Reading a Minibinder Against Alkaline-Shock Protein, One Change at a Time

The target is alkaline-shock protein from Finegoldia (the sequence may be one domain of it): MNNKFNNGSVKISNDIISLIAAEACMEVEGVKAIMTPQSEKVNIQKGAQKSVIIEILDNAVNVRAHIEVDSEYNIKDVCYKVQKKIKENIGMMTGLVVINVDVVCEKISI

The starting minibinder, 82 residues: MDEKKVMKFVKRFLRIIEMLLEKENYDEKDIEELIKMFIMHLKSLPKEERKKVIKIFISRMEASGKFEKFKKQFKKKLKEFQ

Predicted starting complex, target first:
């Protein structure tokens, strides 16, 4: 079920916010894939919203993203960079306030 | 906004548009929302920077055939924006 954000002049669908967040994940070096909460890989073209959960409350956005991280990278560092990138991109592109970004590393691959 | 930041912004937007257009059953309203978002950002720019960003954005869309539907709707909305 998609919740639409309404700021009086522009309505932004959860689908668009999910695409922004999913793209942000893939911008970070060390992220191999986006995942479902059930640790299944997601084809971005078919289901970005399955791997990125958006909650909008009073013009505030909460994001939970599930990723696969390349074992050659520091996992904590990758997750931190993903958090920052998601917050930056959503804020920059939509003007929405991102309150919290939770990044969960579901899988580590070699 | 310096040239490096402009190019990052344009690339990011084009990537989002590409992902939307590649969806099997994307909603036409989402195309309209992305256009409105981009135009809203253009309104926040000084007039000369706005023209520069528009030229770069259109040029990049024309370099790839993937964006023709979006480009057509974007150009139409730009005329209304004035």
């Amino acid at each position: 079920m998609n919740n639409k954000f309404n700021n009086g002049s522009v309505k932004i669908s959860n689908d668009i916010i999910s695409l922004i967040a999913a793209e942000a994940c893939m911008e970070v070096e060390g992220v191999k894939a986006i995942m479902t909460p059930q640790s299944e890989k997601v084809n971005i073209q078919k289901g970005a919203q399955k791997s990125v959960i958006i909650e909008i409350l009073d013009n505030a956005v909460n994001v939970r993203a599930h990723i696969e991280v390349d074992s050659e990278y520091n996992i904590k560092d990758v997750c931190y960079k993903v958090q920052k990138k998601i917050k930056e991109n959503i804020g920059m592109m939509t003007g929405l306030v991102v309150i919290n970004v939770d990044v969960v590393c579901e899988k580590i691959s070699i | 906004m310096d040239e490096k930041k402009v190019m990052k912004f344009v690339k990011r937007f084009l990537r989002i548009i590409e992902m939307l257009l590649e969806k099997e059953n994307y909603d036409e309203k989402d195309i309209e929302e992305l256009i409105k978002m981009f135009i809203m950002h253009l309104k926040s720019l000084p007039k000369e920077e706005r023209k520069k960003v528009i030229k770069i954005f259109i040029s990049r869309m024309e370099a790839s055939g993937k964006f023709e539907k979006f480009k057509k709707q974007f150009k139409k909305k730009l005329k209304e924006f004035q």

Every structure and binding effect described here is computed, not measured, and only experiments could confirm it.

1. Q: The starting design is the first reference. Would you keep the R12K+E33W+L34M variant, with one change in helix 1 and two in helix 2, or drop it?

A: Either way; predicted binding doesn't shift, so the reference stays as it is. R12 pairs with the target's E27 and hydrogen-bonds to N89, but also sits close to the like-charged K85. K12 keeps the E27 salt bridge and loses the N89 bond. E33 has a salt bridge with the target's K4; W33 gives that up and lies against V10, I12, I16 and T94 instead. M34 still touches I16, as L34 does. Gains and losses may simply offset each other, since charge is traded for greasy contact.

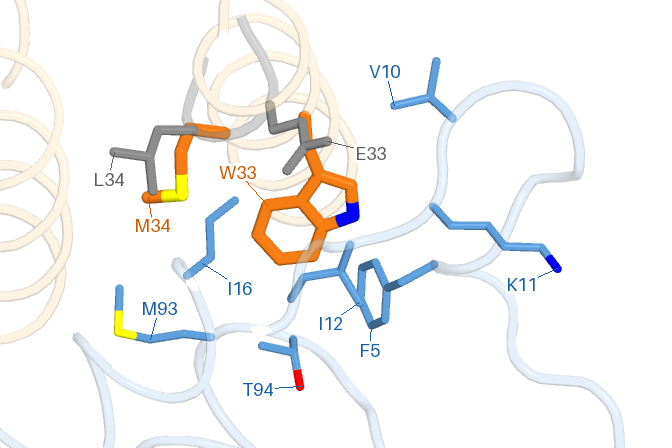
Close-up of E33W and L34M, with the old side chains gray, the new ones orange and the target's F5, V10, K11, I12, I16, M93 and T94 blue. Throughout, dashed lines are the polar contacts of just the one model drawn; the text counts only contacts that most of the models share.

2. Q: Could you kindly advise me whether K77E, in helix 4, weakens or strengthens the grip of this binder on the target?

A: It weakens it, by prediction, and the reference stands. Neither K77 nor E77 has a steady contact with the target, so the interface doesn't explain the result. The change does reverse a charge, which could matter at a distance or within the binder itself, but nothing in the contacts settles that.

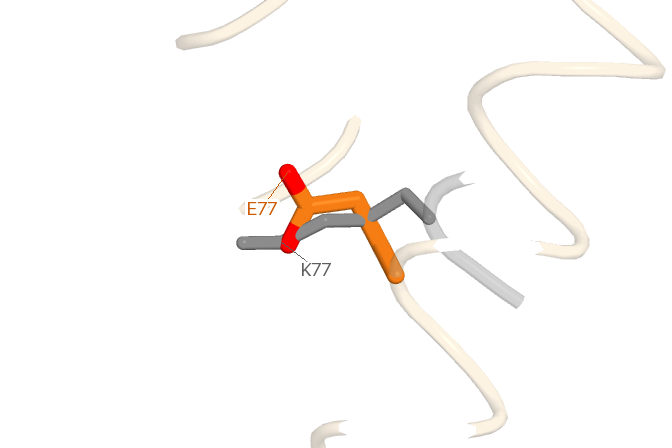
Close-up of K77E, where no target residue is close enough to be drawn.

3. Q: We are trying to decide which designs to keep, so may I ask whether the M19I+H41Y variant, changed in helix 1 and helix 2, should bind the target worse than the reference?

A: No, it is predicted to bind better, and with both changes it becomes the new reference. M19 lies against the target's L19, E23 and I44. I19 keeps E23 and I44, and exchanges L19 for Q45. H41 only grazes M92 and M93, and Y41 has no steady contact at all. The compact, greasy isoleucine seems to suit its mixed surroundings, but the two changes arrive together and the gain can't be assigned to either.

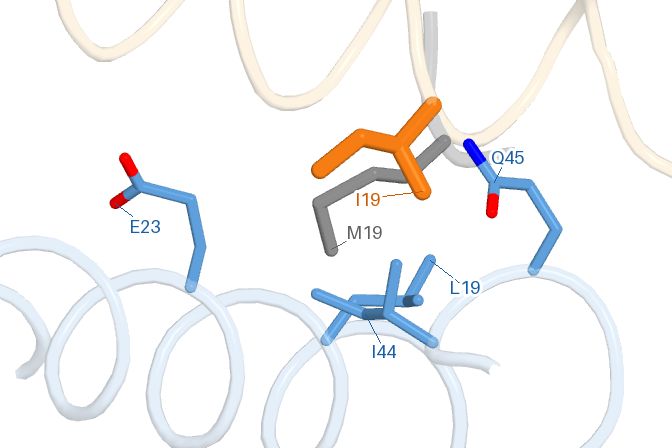
Close-up of M19I, with the target's L19, E23, I44 and Q45 drawn.

4. Q: Would you keep the E22D variant, changed near the end of helix 1, or drop it?

A: Drop it; binding is predicted to suffer, and the reference is unchanged. E22 hydrogen-bonds to the target's Q45. D22 carries the same charge on a shorter side chain and hardly reaches Q45. The likely reason is that lost reach, although M40 and R15 pick up new contacts elsewhere, with V10 and E23.

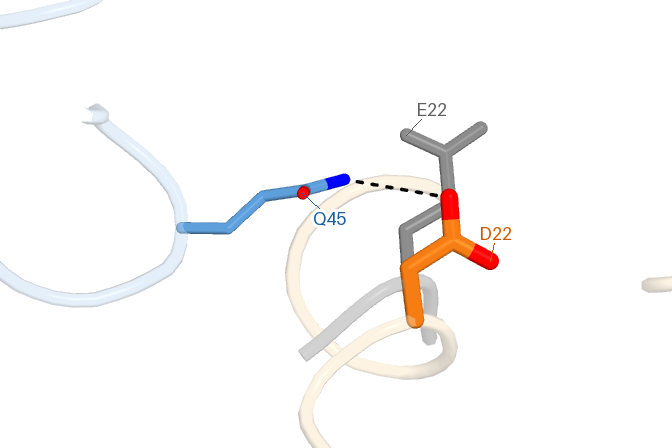
Close-up of E22D, with the target's Q45 drawn.

5. Q: Could you kindly advise me whether F13L+L20F+E22Q, all in helix 1, weakens or strengthens the grip of this binder on the target?

A: It is expected to weaken it, so none of the three is carried forward. Locally little seems wrong: L13 still touches the target's M93, F20 gains I16 beside L19, and Q22 keeps the hydrogen bond to Q45. The binder as a whole settles differently, however, and I19 loses E23 while D30 loses I16. Perhaps the larger ring at 20 disturbs the fit, but the three changes aren't separated.

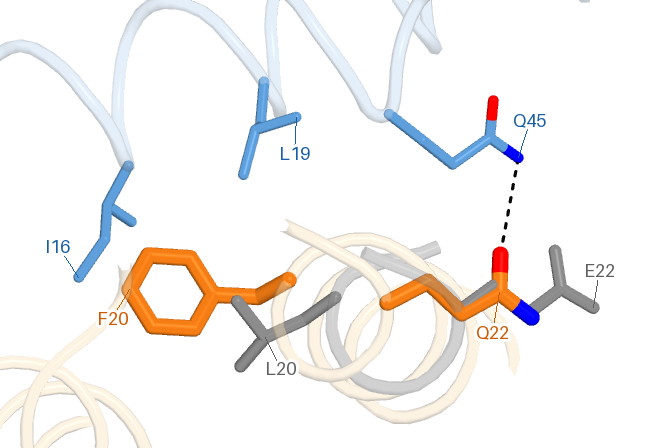
Close-up of L20F and E22Q, with the target's I16, L19 and Q45 drawn.

6. Q: We are trying to decide which designs to keep, so may I ask whether the R15K variant, changed in the middle of helix 1, should bind the target worse than the reference?

A: No, about the same as the reference by prediction, and the reference keeps R15. Both side chains lie against the target's E23. Both are also long and positively charged, which probably explains why this acidic neighbor accepts either one.

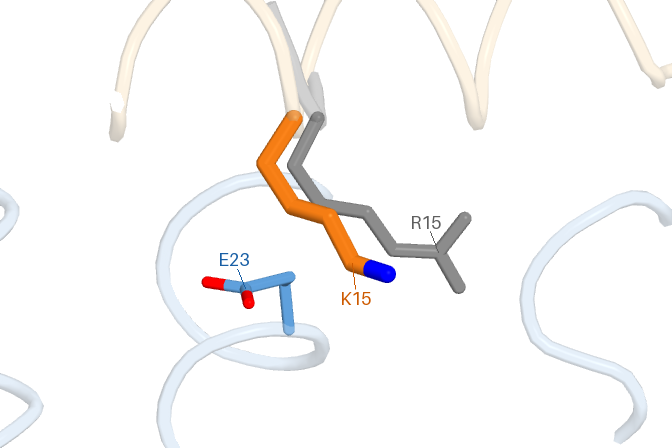
Close-up of R15K, with the target's E23 drawn.

7. Q: Would you keep the K8S+E33I+L34A variant, with one change in helix 1 and two in helix 2, or drop it?

A: Drop it; binding is predicted to suffer badly, and the reference stays. K8 lies loosely near the target's E88, and S8 has no steady contact. I33 still touches I16, as E33 does. L34 also rests on I16, while the much smaller A34 reaches nothing. Lost greasy contact at 34 is a plausible contributor, but the three changes can't be told apart.

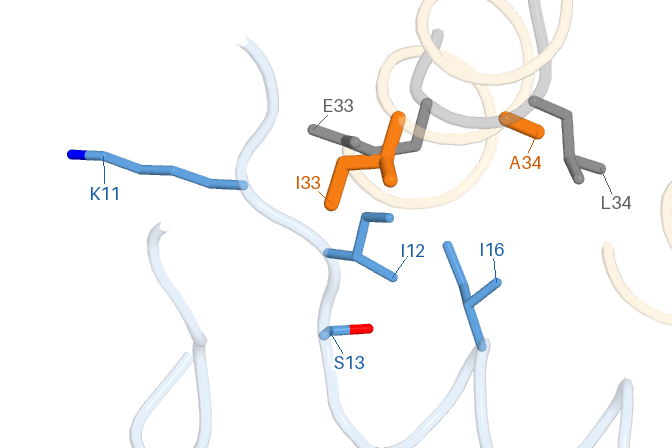
Close-up of E33I and L34A, with the target's K11, I12, S13 and I16 drawn.

8. Q: Could you kindly advise me whether I16R, in helix 1, weakens or strengthens the grip of this binder on the target?

A: It weakens it greatly, by prediction, and the reference is kept. I16 sits against the target's I20, E23 and M93. For R16 the model doesn't settle on a trustworthy placement, so there are no new contacts to compare. A long, charged side chain is probably a poor substitute for a compact greasy one beside I20 and M93, even with the acidic E23 nearby.

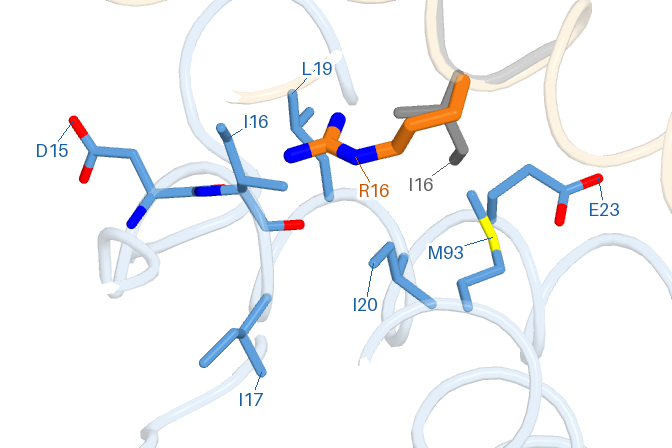
Close-up of I16R laid onto the earlier design's pose, with the target's D15, I16, I17, L19, I20, E23 and M93 drawn.

9. Q: We are trying to decide which designs to keep, so may I ask whether the F9M+S44W variant, changed in helix 1 and helix 2, should bind the target worse than the reference?

A: Yes, worse than the reference by prediction, and neither change is carried forward. M9 touches the target's M92 and M93 just as F9 does, and position 44 has no steady contact before or after. The differences lie elsewhere: the binder shifts, R12 loses M92, I16 loses M93 and I19 loses I44. Which change causes the shift is not clear.

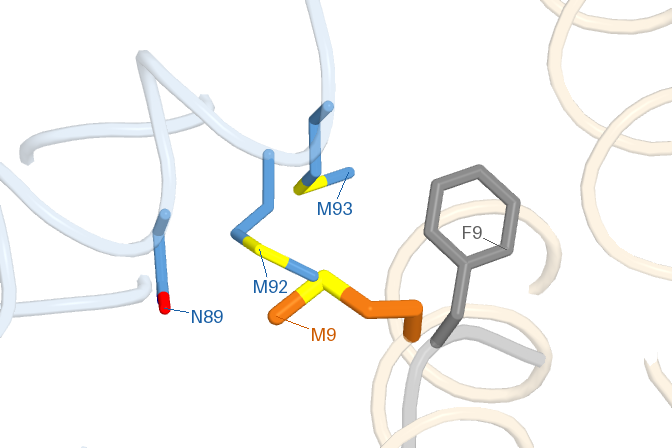
Close-up of F9M, with the target's N89, M92 and M93 drawn.

10. Q: Would you keep the R15M+E24R+E33S variant, changed in helix 1, the following loop and helix 2, or drop it?

A: Drop it; binding is predicted to suffer, and the reference remains. M15 still touches the target's E23 but brings no positive charge to it. E24 is loosely near K46, and R24, now a like charge, has no steady contact. S33 gives up E33's contact with I16 for a hydrogen bond to the backbone of K11. R12 also loses its hydrogen bond to N89. Weaker charge matching may contribute, though the changes aren't tested singly here.

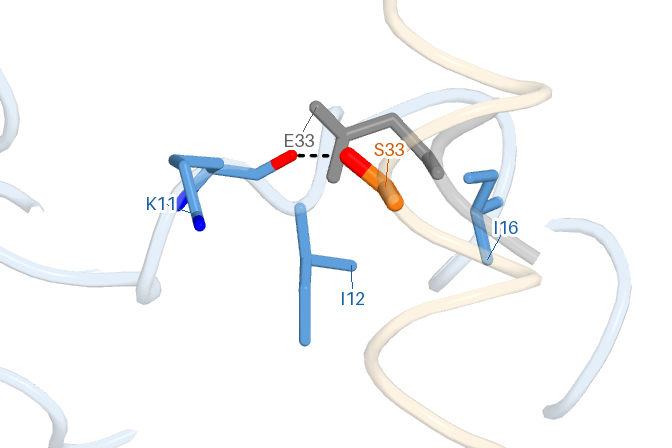
Close-up of E33S, with the target's K11, I12 and I16 drawn.

11. Q: Could you kindly advise me whether I16M, in helix 1, weakens or strengthens the grip of this binder on the target?

A: It is predicted to weaken it greatly, so I16 stays in the reference. M16 keeps the target's I20 and M93, gains L19 and loses E23. That count of neighbors doesn't account for so large a drop. Since methionine is also greasy, the inference is that this position depends on side-chain shape as well as on being greasy.

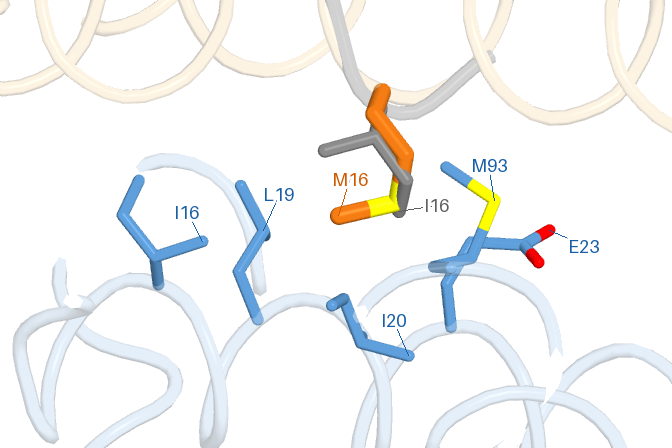
Close-up of I16M, with the target's I16, L19, I20, E23 and M93 drawn.

12. Q: We are trying to decide which designs to keep, so may I ask whether the R12K variant, changed in helix 1, should bind the target worse than the reference?

A: No, it is predicted to bind better, and K12 enters the new reference. R12 has a salt bridge with the target's E27, a hydrogen bond to N89, and a like charge close by in K85. K12 keeps the salt bridge and the contacts with N89 and M92, without the hydrogen bond or the close approach to K85. Easing that repulsion may outweigh the lost bond.

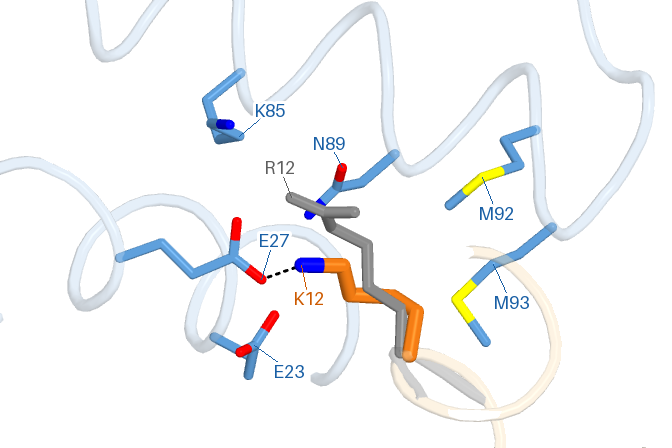
Close-up of R12K, with the target's E23, E27, K85, N89, M92 and M93 drawn.

13. Q: Would you keep the K23R+Y41V variant, changed in the loop after helix 1 and in helix 2, or drop it?

A: Drop it; binding is predicted to suffer, and the reference is unchanged. On paper R23 does more than K23: besides touching the target's Q45, it forms a salt bridge with D15 and a hydrogen bond to the backbone of Q45. V41 only grazes M92 and M93, where Y41 has no steady contact. Meanwhile L34 loses I16. The added polar contacts evidently don't rescue the pair, and the contacts don't show which change is at fault.

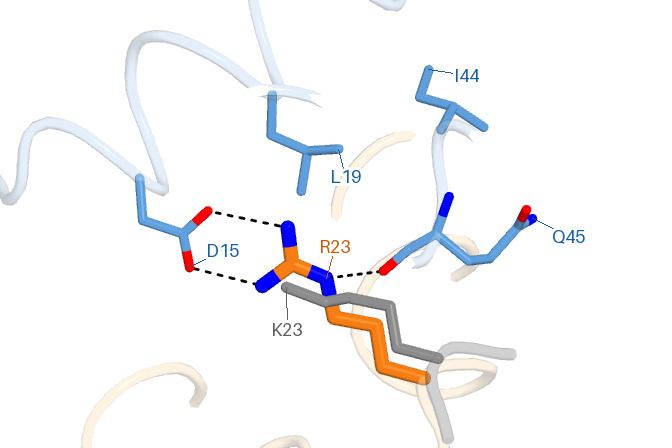
Close-up of K23R, with the target's D15, L19, I44 and Q45 drawn.

14. Q: Could you kindly advise me whether E22A+E33Q, in helix 1 and helix 2, weakens or strengthens the grip of this binder on the target?

A: Neither; the predicted grip is essentially unchanged, and the reference keeps both glutamates. A22 loses the hydrogen bond to the target's Q45 but still rests against it. Q33 keeps E33's contacts with I12 and I16 and its hydrogen bond to the backbone of S13, and adds one to the backbone of K11. Glutamine is similar in size to glutamate and still polar, which may be why so little changes at 33.

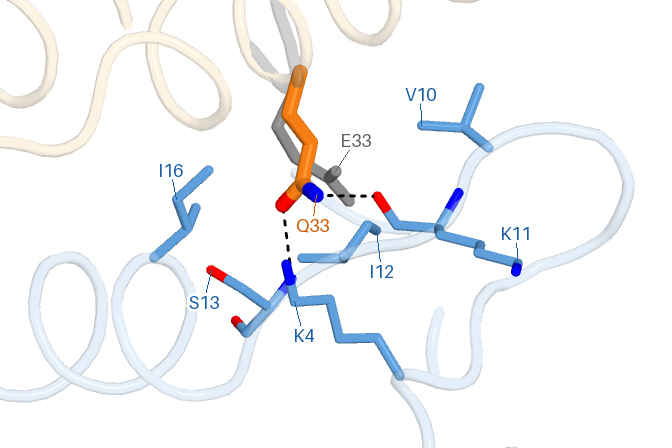
Close-up of E33Q, with the target's K4, V10, K11, I12, S13 and I16 drawn.

15. Q: We are trying to decide which designs to keep, so may I ask whether the L20F+M37K variant, changed in helix 1 and helix 2, should bind the target worse than the reference?

A: Yes, far worse than the reference by prediction, and both changes are left out. F20 touches the target's L19, as L20 does. M37 rests on I16 and M93, whereas K37 loses both and lies against I12. A positive charge is a likely misfit among these greasy residues, though F20 comes with it and may share the blame.

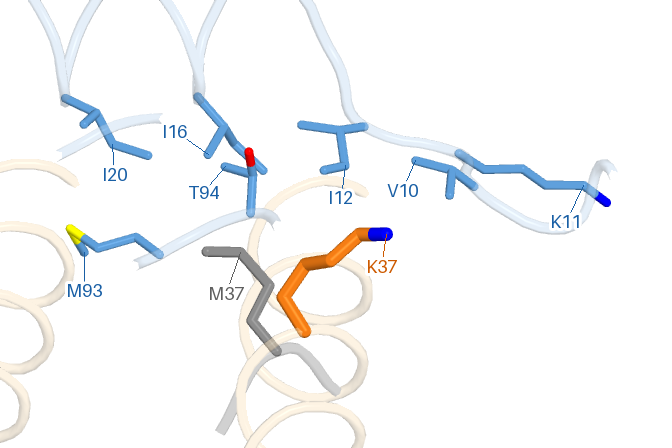
Close-up of M37K, with the target's V10, K11, I12, I16, I20, M93 and T94 drawn.

16. Q: Would you keep the R15K+K36F+M37L variant, with one change in helix 1 and two in helix 2, or drop it?

A: Keep it; binding is predicted to improve, and all three changes enter the reference. K15 touches the target's E23 just as R15 does. K36 has no steady contact, while F36 lies against F5, V10 and I12. L37 leaves I16 and M93 for F5, I12 and T94. New greasy contact from helix 2 is the probable reason, especially as R15K alone makes no difference in an earlier reference, but 36 and 37 aren't separated.

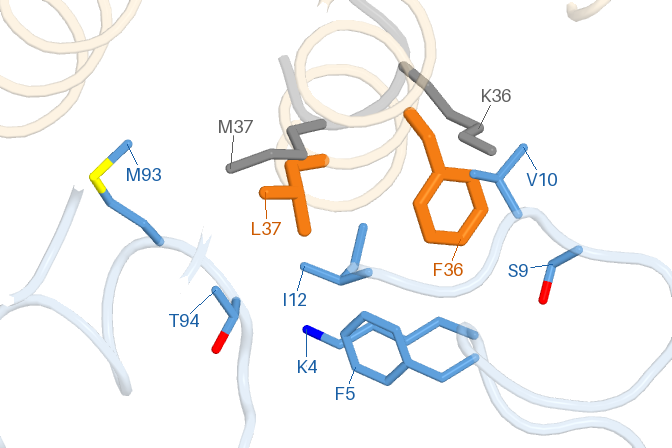
Close-up of M37L and K36F, with the target's K4, F5, S9, V10, I12, M93 and T94 drawn.

The best design overall is this last reference, predicted to bind far better than the starting one. It carries R12K, R15K, M19I, K36F, M37L and H41Y: MDEKKVMKFVKKFLKIIEILLEKENYDEKDIEELIFLFIMYLKSLPKEERKKVIKIFISRMEASGKFEKFKKQFKKKLKEFQ

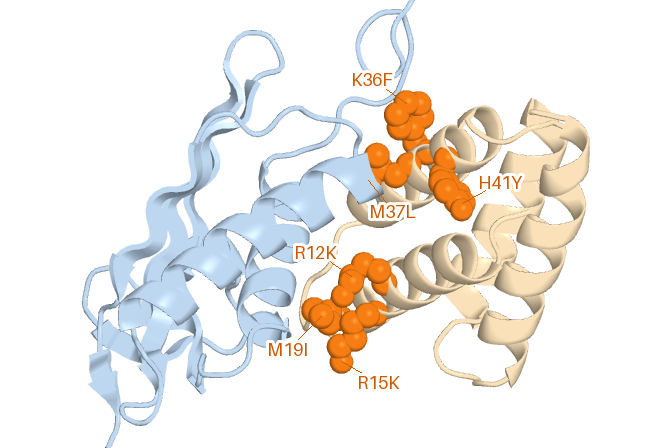
The whole final complex, with the target pale blue, the binder pale orange and the side chains that differ from the start shown as orange spheres.

What does this target want from a binder? The predictions favor a greasy core flanked by well-placed charge. At the center, binder position 16 wants isoleucine against the target's L19, I20, E23 and M93; arginine and even methionine are each predicted to be far worse. Isoleucine at 19 fits beside it, though its gain comes together with H41Y. Phenylalanines at 9 and 13 cover M92 and M93, and their replacements appear only in weaker groups of changes.

Along the acidic side of the site, position 12 wants a positive charge for E27, with lysine favored over arginine. Position 15 accepts either one beside E23. Position 22 should stay in touch with Q45, and the shorter aspartate is best avoided.

From helix 2, greasy side chains at 36 and 37 suit F5, V10 and I12, while lysine at 37 looks risky, with the doubt that it is tried only alongside L20F. Leucine at 34 is a sensible choice for I16, and alanine there appears only in a much weaker group. Position 33 looks more tolerant, since tryptophan and glutamine both appear in groups that hold level.

Two cautions remain. Extra polar contacts don't guarantee a gain, as the group with K23R shows. And a residue far from the interface can still matter, as K77E suggests.